# Mutating a minibinder against archaeal ribosomal protein S15

The target is 30S ribosomal protein S15 from Archaea.

Target sequence: MAKKKELKKEKKNADSLSIEEIEETIVSLANAGHSPSKIGLILRDEYGVKNFYELSNGKSIQKVLSEHELLGEMPEDLLNLIRRSVILEKHLNKNKKDFSAKRGYEITVSKIRKLGKYYSKNGKLPLDWKYSAEQAALLVK

Starting binder: SELERLKELGQFYYEIMRILAVLYRKSKNKKARRIIKRLQKIYNKKYKRVAREYERAQEELEARSQ

All structures and changes in binding described here are computed, and none has been confirmed by measurement.

## Y14N

Tyr14, on the binder's first helix, packs against the target's Met74, Pro126 and Leu139. Carrying Y14N, the binder is predicted to bind less well than the starting design. The variant cannot be placed reliably on the target, but small, polar asparagine is probably a poor substitute for a ring among these nonpolar residues. Tyr14 stays.

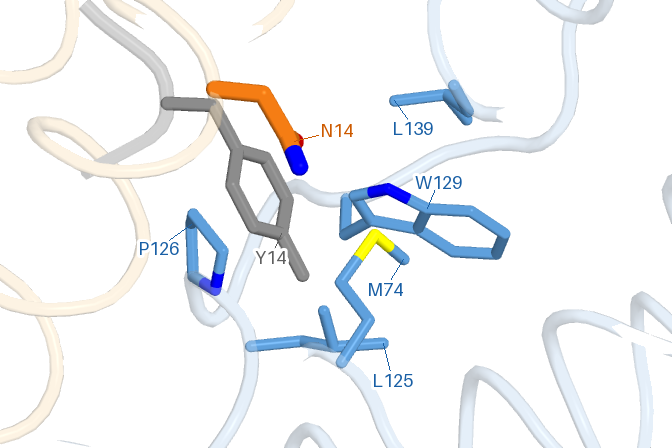
Y14N beside target Met74, Pro126 and Leu139, with the old side chain in gray, the new one in orange and target residues in blue. Dashes in these pictures mark polar contacts in a single prediction; some don't hold up in repeat predictions, and the text doesn't count them.

## E55Y

Glu55, on the second helix, lies close to the target's Glu134, which is also negatively charged. In the predictions, E55Y appears highly beneficial to binding, and the variant becomes the working design.

Tyr55 packs against target Glu89, Ala133 and Glu134 and hydrogen-bonds to Glu89 and Asn93. The binder shifts, its Glu62 gaining a salt bridge to target Lys90 as its Arg18 leaves target Leu125. The mutation likely both relieves repulsion and supplies a ring whose polar tip suits this acidic patch.

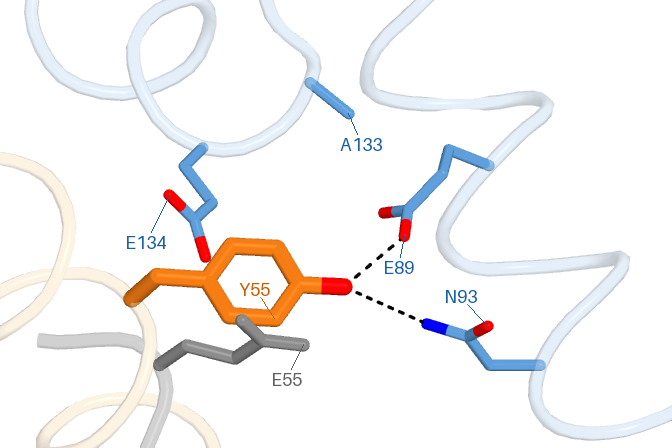
E55Y with target Glu89, Asn93, Ala133 and Glu134.

## Y43N+K48L

On the second helix, Tyr43 has no consistent contact with the target, and Lys48 only grazes target Gln135. Our model suggests that Y43N+K48L severely hinders recognition of the target, so the working design stands. No dependable pose emerges, and the old contacts do not explain the loss. The binder's own fold may suffer, since asparagine is a poor helix former, but neither mutation can be singled out.

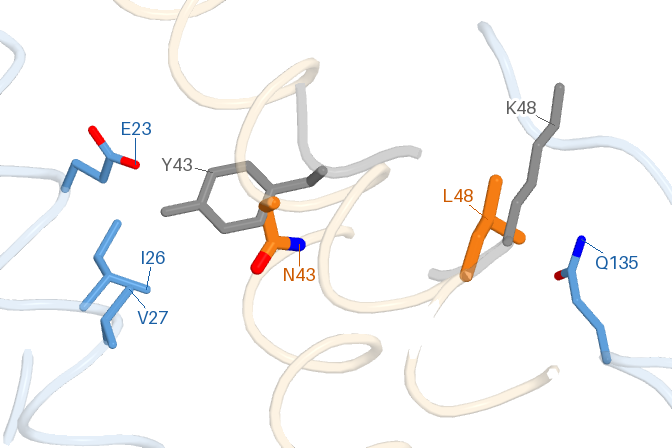
Y43N+K48L with target Glu23, Ile26, Val27 and Gln135.

## R25N+Y55R

Arg25, on the first helix, hydrogen-bonds to the backbone of target Lys121 and rests against Asn122 and Gly123. Tyr55 occupies the patch around target Glu89 and Glu134. What R25N+Y55R produces in the model is essentially unaltered binding, and the pair is not adopted.

In a shifted pose, Asn25 merely brushes the target, while Arg55 forms a salt bridge with Glu89 and packs against Glu134. A positive charge plausibly suits this patch too, although opposing effects of the two mutations could be cancelling.

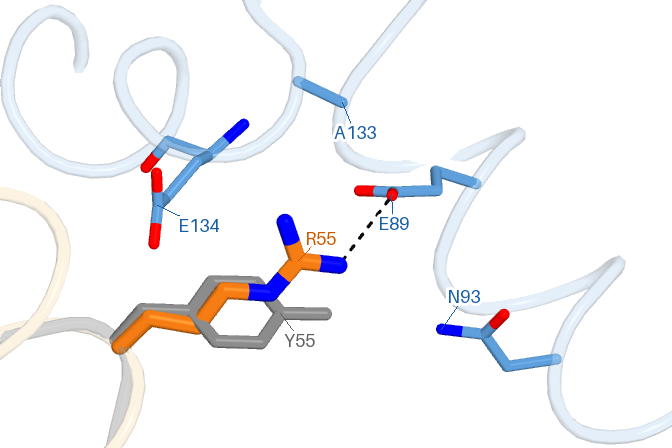
Y55R with target Glu89, Asn93, Ala133 and Glu134, the old binder overlaid on the new pose.

## E62Y

Glu62, near the end of the second helix, forms a salt bridge with target Lys90. Computed results for E62Y suggest much the same binding, and Glu62 is retained. The tyrosine packs against target Lys94 instead. Either the new packing offsets the lost ion pair, or this outlying position contributes little.

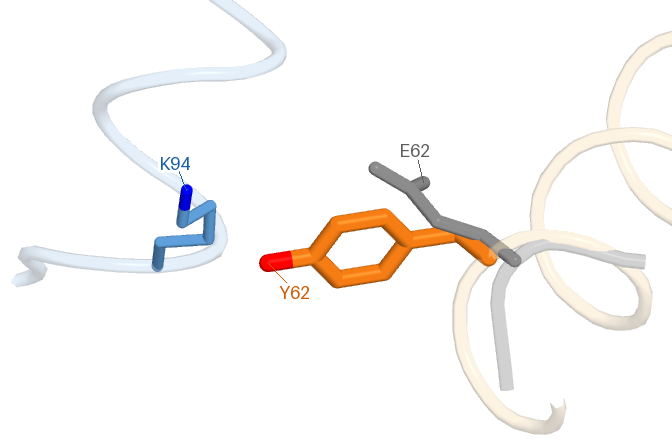
E62Y near target Lys94, the old binder overlaid on the new pose.

## R18M

Arg18, midway along the first helix, packs against target His68 and Pro126 and hydrogen-bonds to the backbones of Gly72 and Lys124. With R18M, the binder is predicted to be greatly impaired relative to the working design, which keeps its arginine.

Met18 lies against target Gly72, Glu73, Leu125 and Pro126, but its side chain cannot donate hydrogen bonds. The pose moves and, despite some new contacts elsewhere, binder Tyr14 loses target Pro126 and binder Ala21 loses target Leu127. Arginine probably anchors the helix by bridging backbone carbonyls in separate target loops.

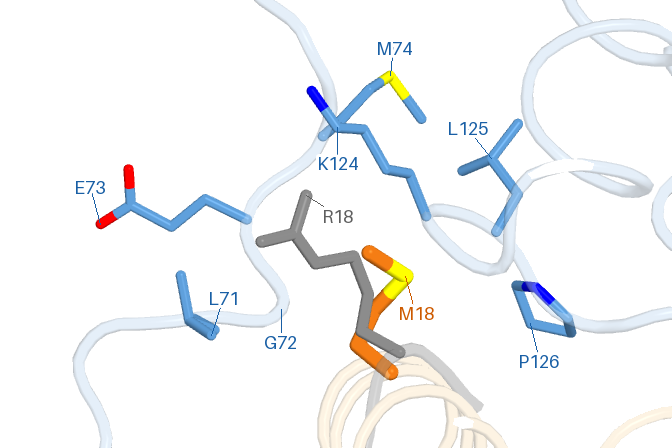
R18M with target Gly72, Glu73, Lys124, Leu125 and Pro126.

## R38N+K48Y

Arg38, on the second helix, makes no lasting target contact, and Lys48 lightly touches target Gln135. R38N+K48Y appears strongly detrimental to predicted binding and is set aside.

Asn38 also makes no lasting contact, and Tyr48 just reaches target Lys121. The binder shifts, separating its Arg18 from the backbone of target Lys124 and its Ala51 from target Leu138. These changes hardly explain so large a loss. Like Y43N+K48L, this variant replaces Lys48 and puts asparagine into a helix, so either could be responsible.

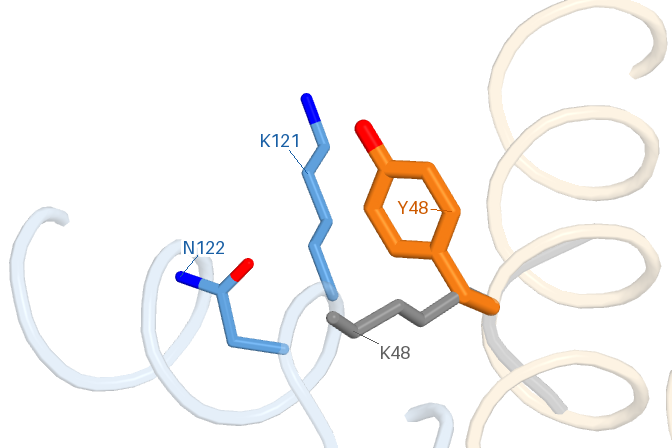
K48Y near target Lys121 and Asn122, the old binder overlaid on the new pose.

## I35L

Ile35, on the second helix, packs against the target's Ile19. The model suggests that I35L has little effect on recognition, and the working design is unchanged. Leu35 makes only glancing contact with target Ser18. The original packing therefore seems dispensable, at least when a similar nonpolar side chain takes its place.

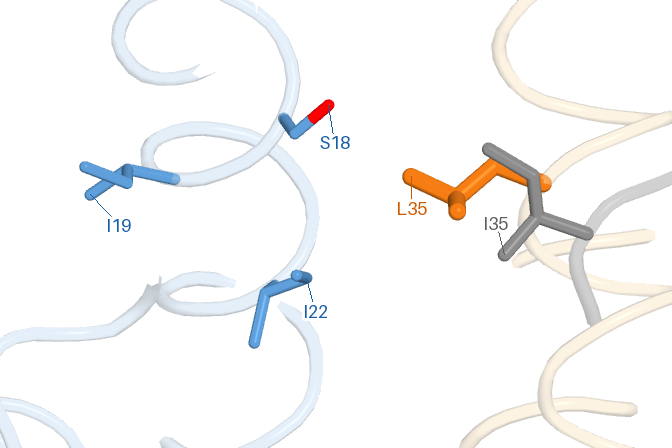
I35L with target Ser18, Ile19 and Ile22.

## L6E

Leu6, early in the first helix, skims target Leu138. L6E yields about the same predicted binding and is not carried forward. Glu6 skims the same residue, so the position is probably peripheral enough to accept a charge. Binder Arg18 loses its hydrogen bond to target Lys124 and binder Arg25 leaves target Gly123, suggesting that neither contact is essential.

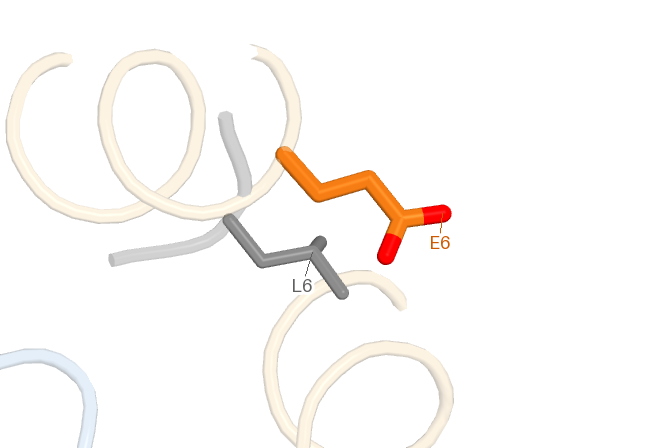
L6E, with no target residue close enough to be drawn.

## R52Y

Arg52, on the second helix, packs against target Glu134. Modelling R52Y suggests poorer binding, so Arg52 remains. Tyr52 scarcely reaches the glutamate, the pose shifts, and binder Arg18 again loses its bond to target Lys124. Although no salt bridge is seen for Arg52, a flexible, positive side chain probably suits its acidic neighbour better. The tyrosine that helps at position 55 does not help one turn away.

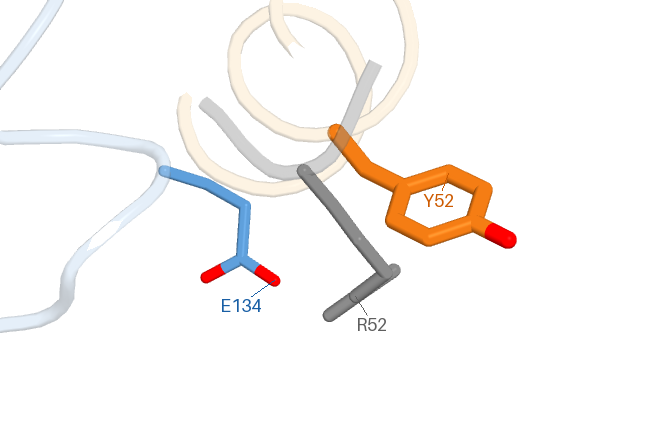
R52Y beside target Glu134.

## L39I

Leu39, on the second helix, has no persistent contact with the target. Carrying L39I, the binder is expected to bind about as well as the working design, which keeps Leu39. Ile39 likewise forms no persistent contact. The pose moves and binder Ala51 leaves target Leu138, apparently at little cost.

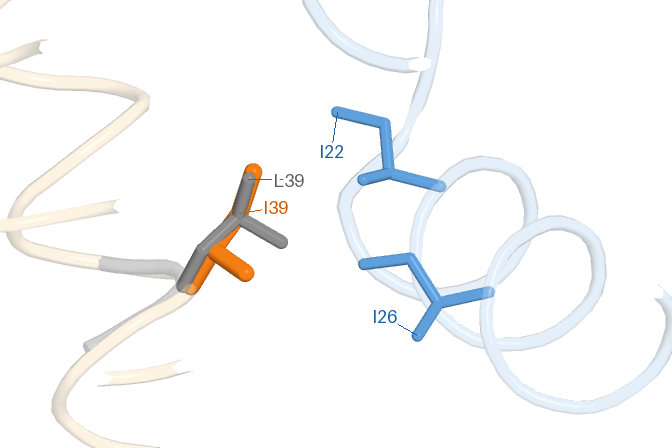
L39I with target Ile22 and Ile26, the old binder overlaid on the new pose.

## R25K

Arg25 lies along target Asn122 and Gly123 and hydrogen-bonds to the backbone of Lys121. R25K appears inconsequential for predicted binding and is not taken up. Lys25 only brushes Asn122, while binder Arg18 gains packing against target Leu125. Together with the variant containing R25N, this suggests that the hydrogen bond from position 25 matters little.

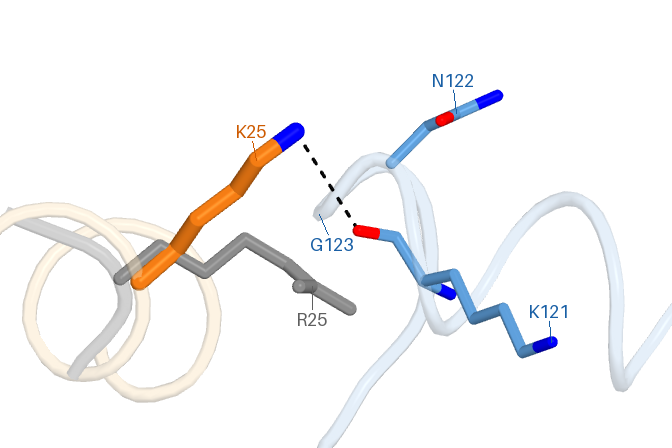
R25K with target Lys121, Asn122 and Gly123, the old binder overlaid on the new pose.

## R18M+R25K

Both arginines hydrogen-bond to the target's backbone, Arg18 at Gly72 and Lys124, and Arg25 at Lys121. Our model suggests that R18M+R25K greatly hinders recognition, and both arginines stay.

Met18 packs against target Leu125 and Pro126, and Lys25 against Asn122, without those hydrogen bonds. As the pose shifts, binder Tyr55 also loses its bond to target Asn93. Because R25K alone is neutral and R18M alone is very costly, position 18 is the likely cause.

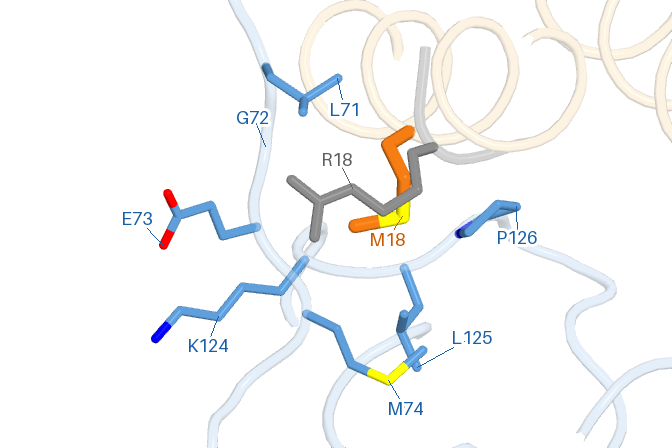
R18M with target Gly72, Lys124, Leu125 and Pro126.

## G10A+I19R

On the first helix, Gly10 sits at the fringe of target Leu138, and Ile19 packs against target Leu65 and His68. What G10A+I19R produces is much weaker predicted binding, so the pair is dropped.

Ala10 packs against Leu138, but Arg19 finds no stable partner. In the altered pose, the binder's Lys7, Tyr14 and Arg18 lose contacts with target Val140, Met74 and Gly72, respectively. The charge may disrupt nonpolar packing, or the added methyl group may displace the helix. This variant cannot separate the two.

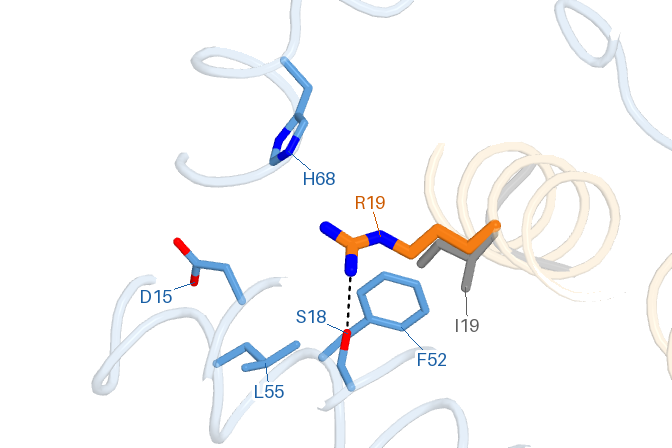
I19R with target Asp15, Ser18, Phe52, Leu55 and His68, the old binder overlaid on the new pose.

## Y24A

Tyr24, on the first helix, rests against target Leu127. The calculations for Y24A suggest far poorer binding, and the tyrosine is kept. The variant has no trustworthy pose. Alanine is presumably too short to cover the leucine, though the ring may also support the binder's own fold.

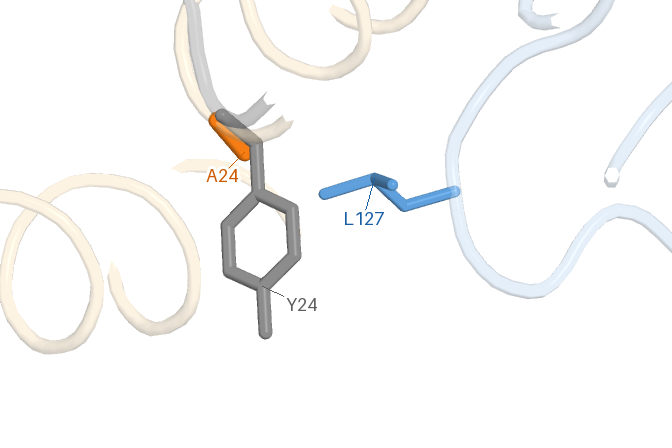
Y24A beside target Leu127, the variant overlaid on the working design's pose.

## Y14F+E15M

Tyr14 packs against target Met74, Pro126 and Leu139, and its neighbour Glu15 against target His68. With Y14F+E15M, the binder is improved in predicted binding and becomes the working design, retaining E55Y.

Phe14 keeps the tyrosine's partners and adds target Leu125 and Trp129, while Met15 has no regular target contact. The pose adjusts, bringing binder Arg18 against target Leu71. A ring without a hydroxyl may settle better into this nonpolar pocket, consistent with the loss predicted for Y14N. Neither mutation is tested alone, however, so the gain belongs to the pair.

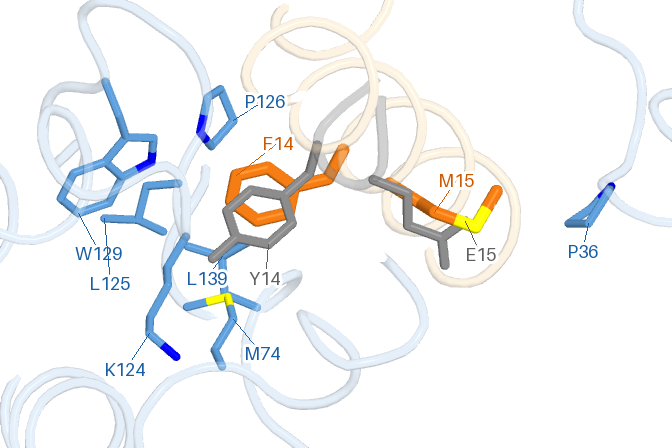
Y14F+E15M with target Met74, Leu125, Pro126, Trp129 and Leu139.

## Q40N+E59K

On the second helix, Gln40 packs against target Leu127 and hydrogen-bonds to its backbone, while Glu59 grazes target Asn93. Q40N+E59K appears to make little difference to predicted binding and is not adopted.

The shorter Asn40 keeps the packing but not the hydrogen bond, and Lys59 only brushes target Glu89 and Asn93. With a shift in pose, binder Arg25 bonds to the backbone of target Asn122, and binder Tyr55 gains packing on target Ala133 while losing its bond to Asn93. These exchanges may roughly balance.

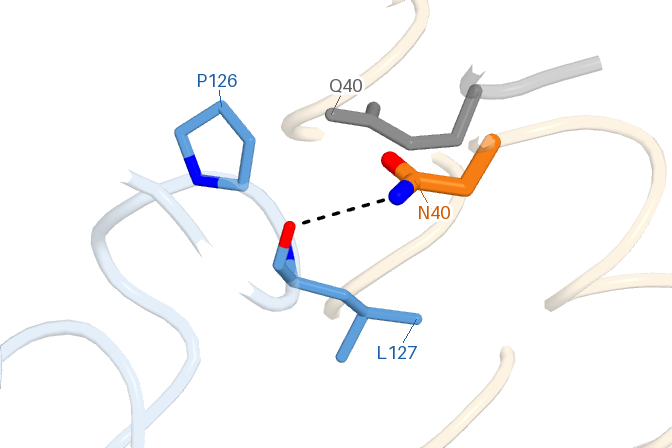
Q40N with target Pro126 and Leu127.

## The resulting design

The best design overall carries Y14F+E15M+E55Y. It is predicted to bind far better than the starting binder, and its interface is modelled with confidence.

Final sequence: SELERLKELGQFYFMIMRILAVLYRKSKNKKARRIIKRLQKIYNKKYKRVAREYYRAQEELEARSQ

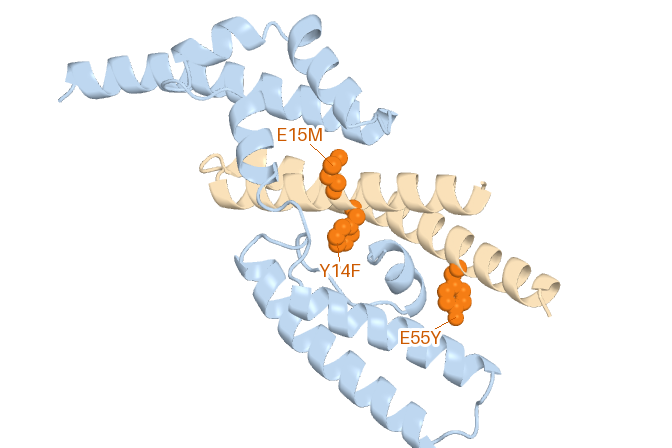
The final complex, with the target in pale blue, the binder in pale orange and side chains that differ from the start as orange spheres.

## What the target wants from a binder

On the first helix, the predictions favor an aromatic ring at binder position 14, against target Met74, Pro126 and Leu139, with phenylalanine doing best in the company of Met15. They favor arginine at 18, reaching the backbone around target Gly72, and a large side chain such as tyrosine at 24, covering target Leu127.

On the second helix, the acidic patch of target Glu89 and Glu134 favors tyrosine at 55, or possibly arginine, and arginine over tyrosine at 52. Binder Tyr47 and Tyr54 pack against target Leu138, and binder Lys37 pairs with target Asp128, but their importance is untested. Positions 6, 25, 35, 39 and 62 tolerate the substitutions tried, as do 40 and 59 when changed together.

The predictions argue against a negative charge at 55, a small polar residue at 14, a purely nonpolar one at 18 and truncation at 24. They also disfavor G10A+I19R, Y43N+K48L and R38N+K48Y. The last two show that residues with little target contact are not necessarily free to change.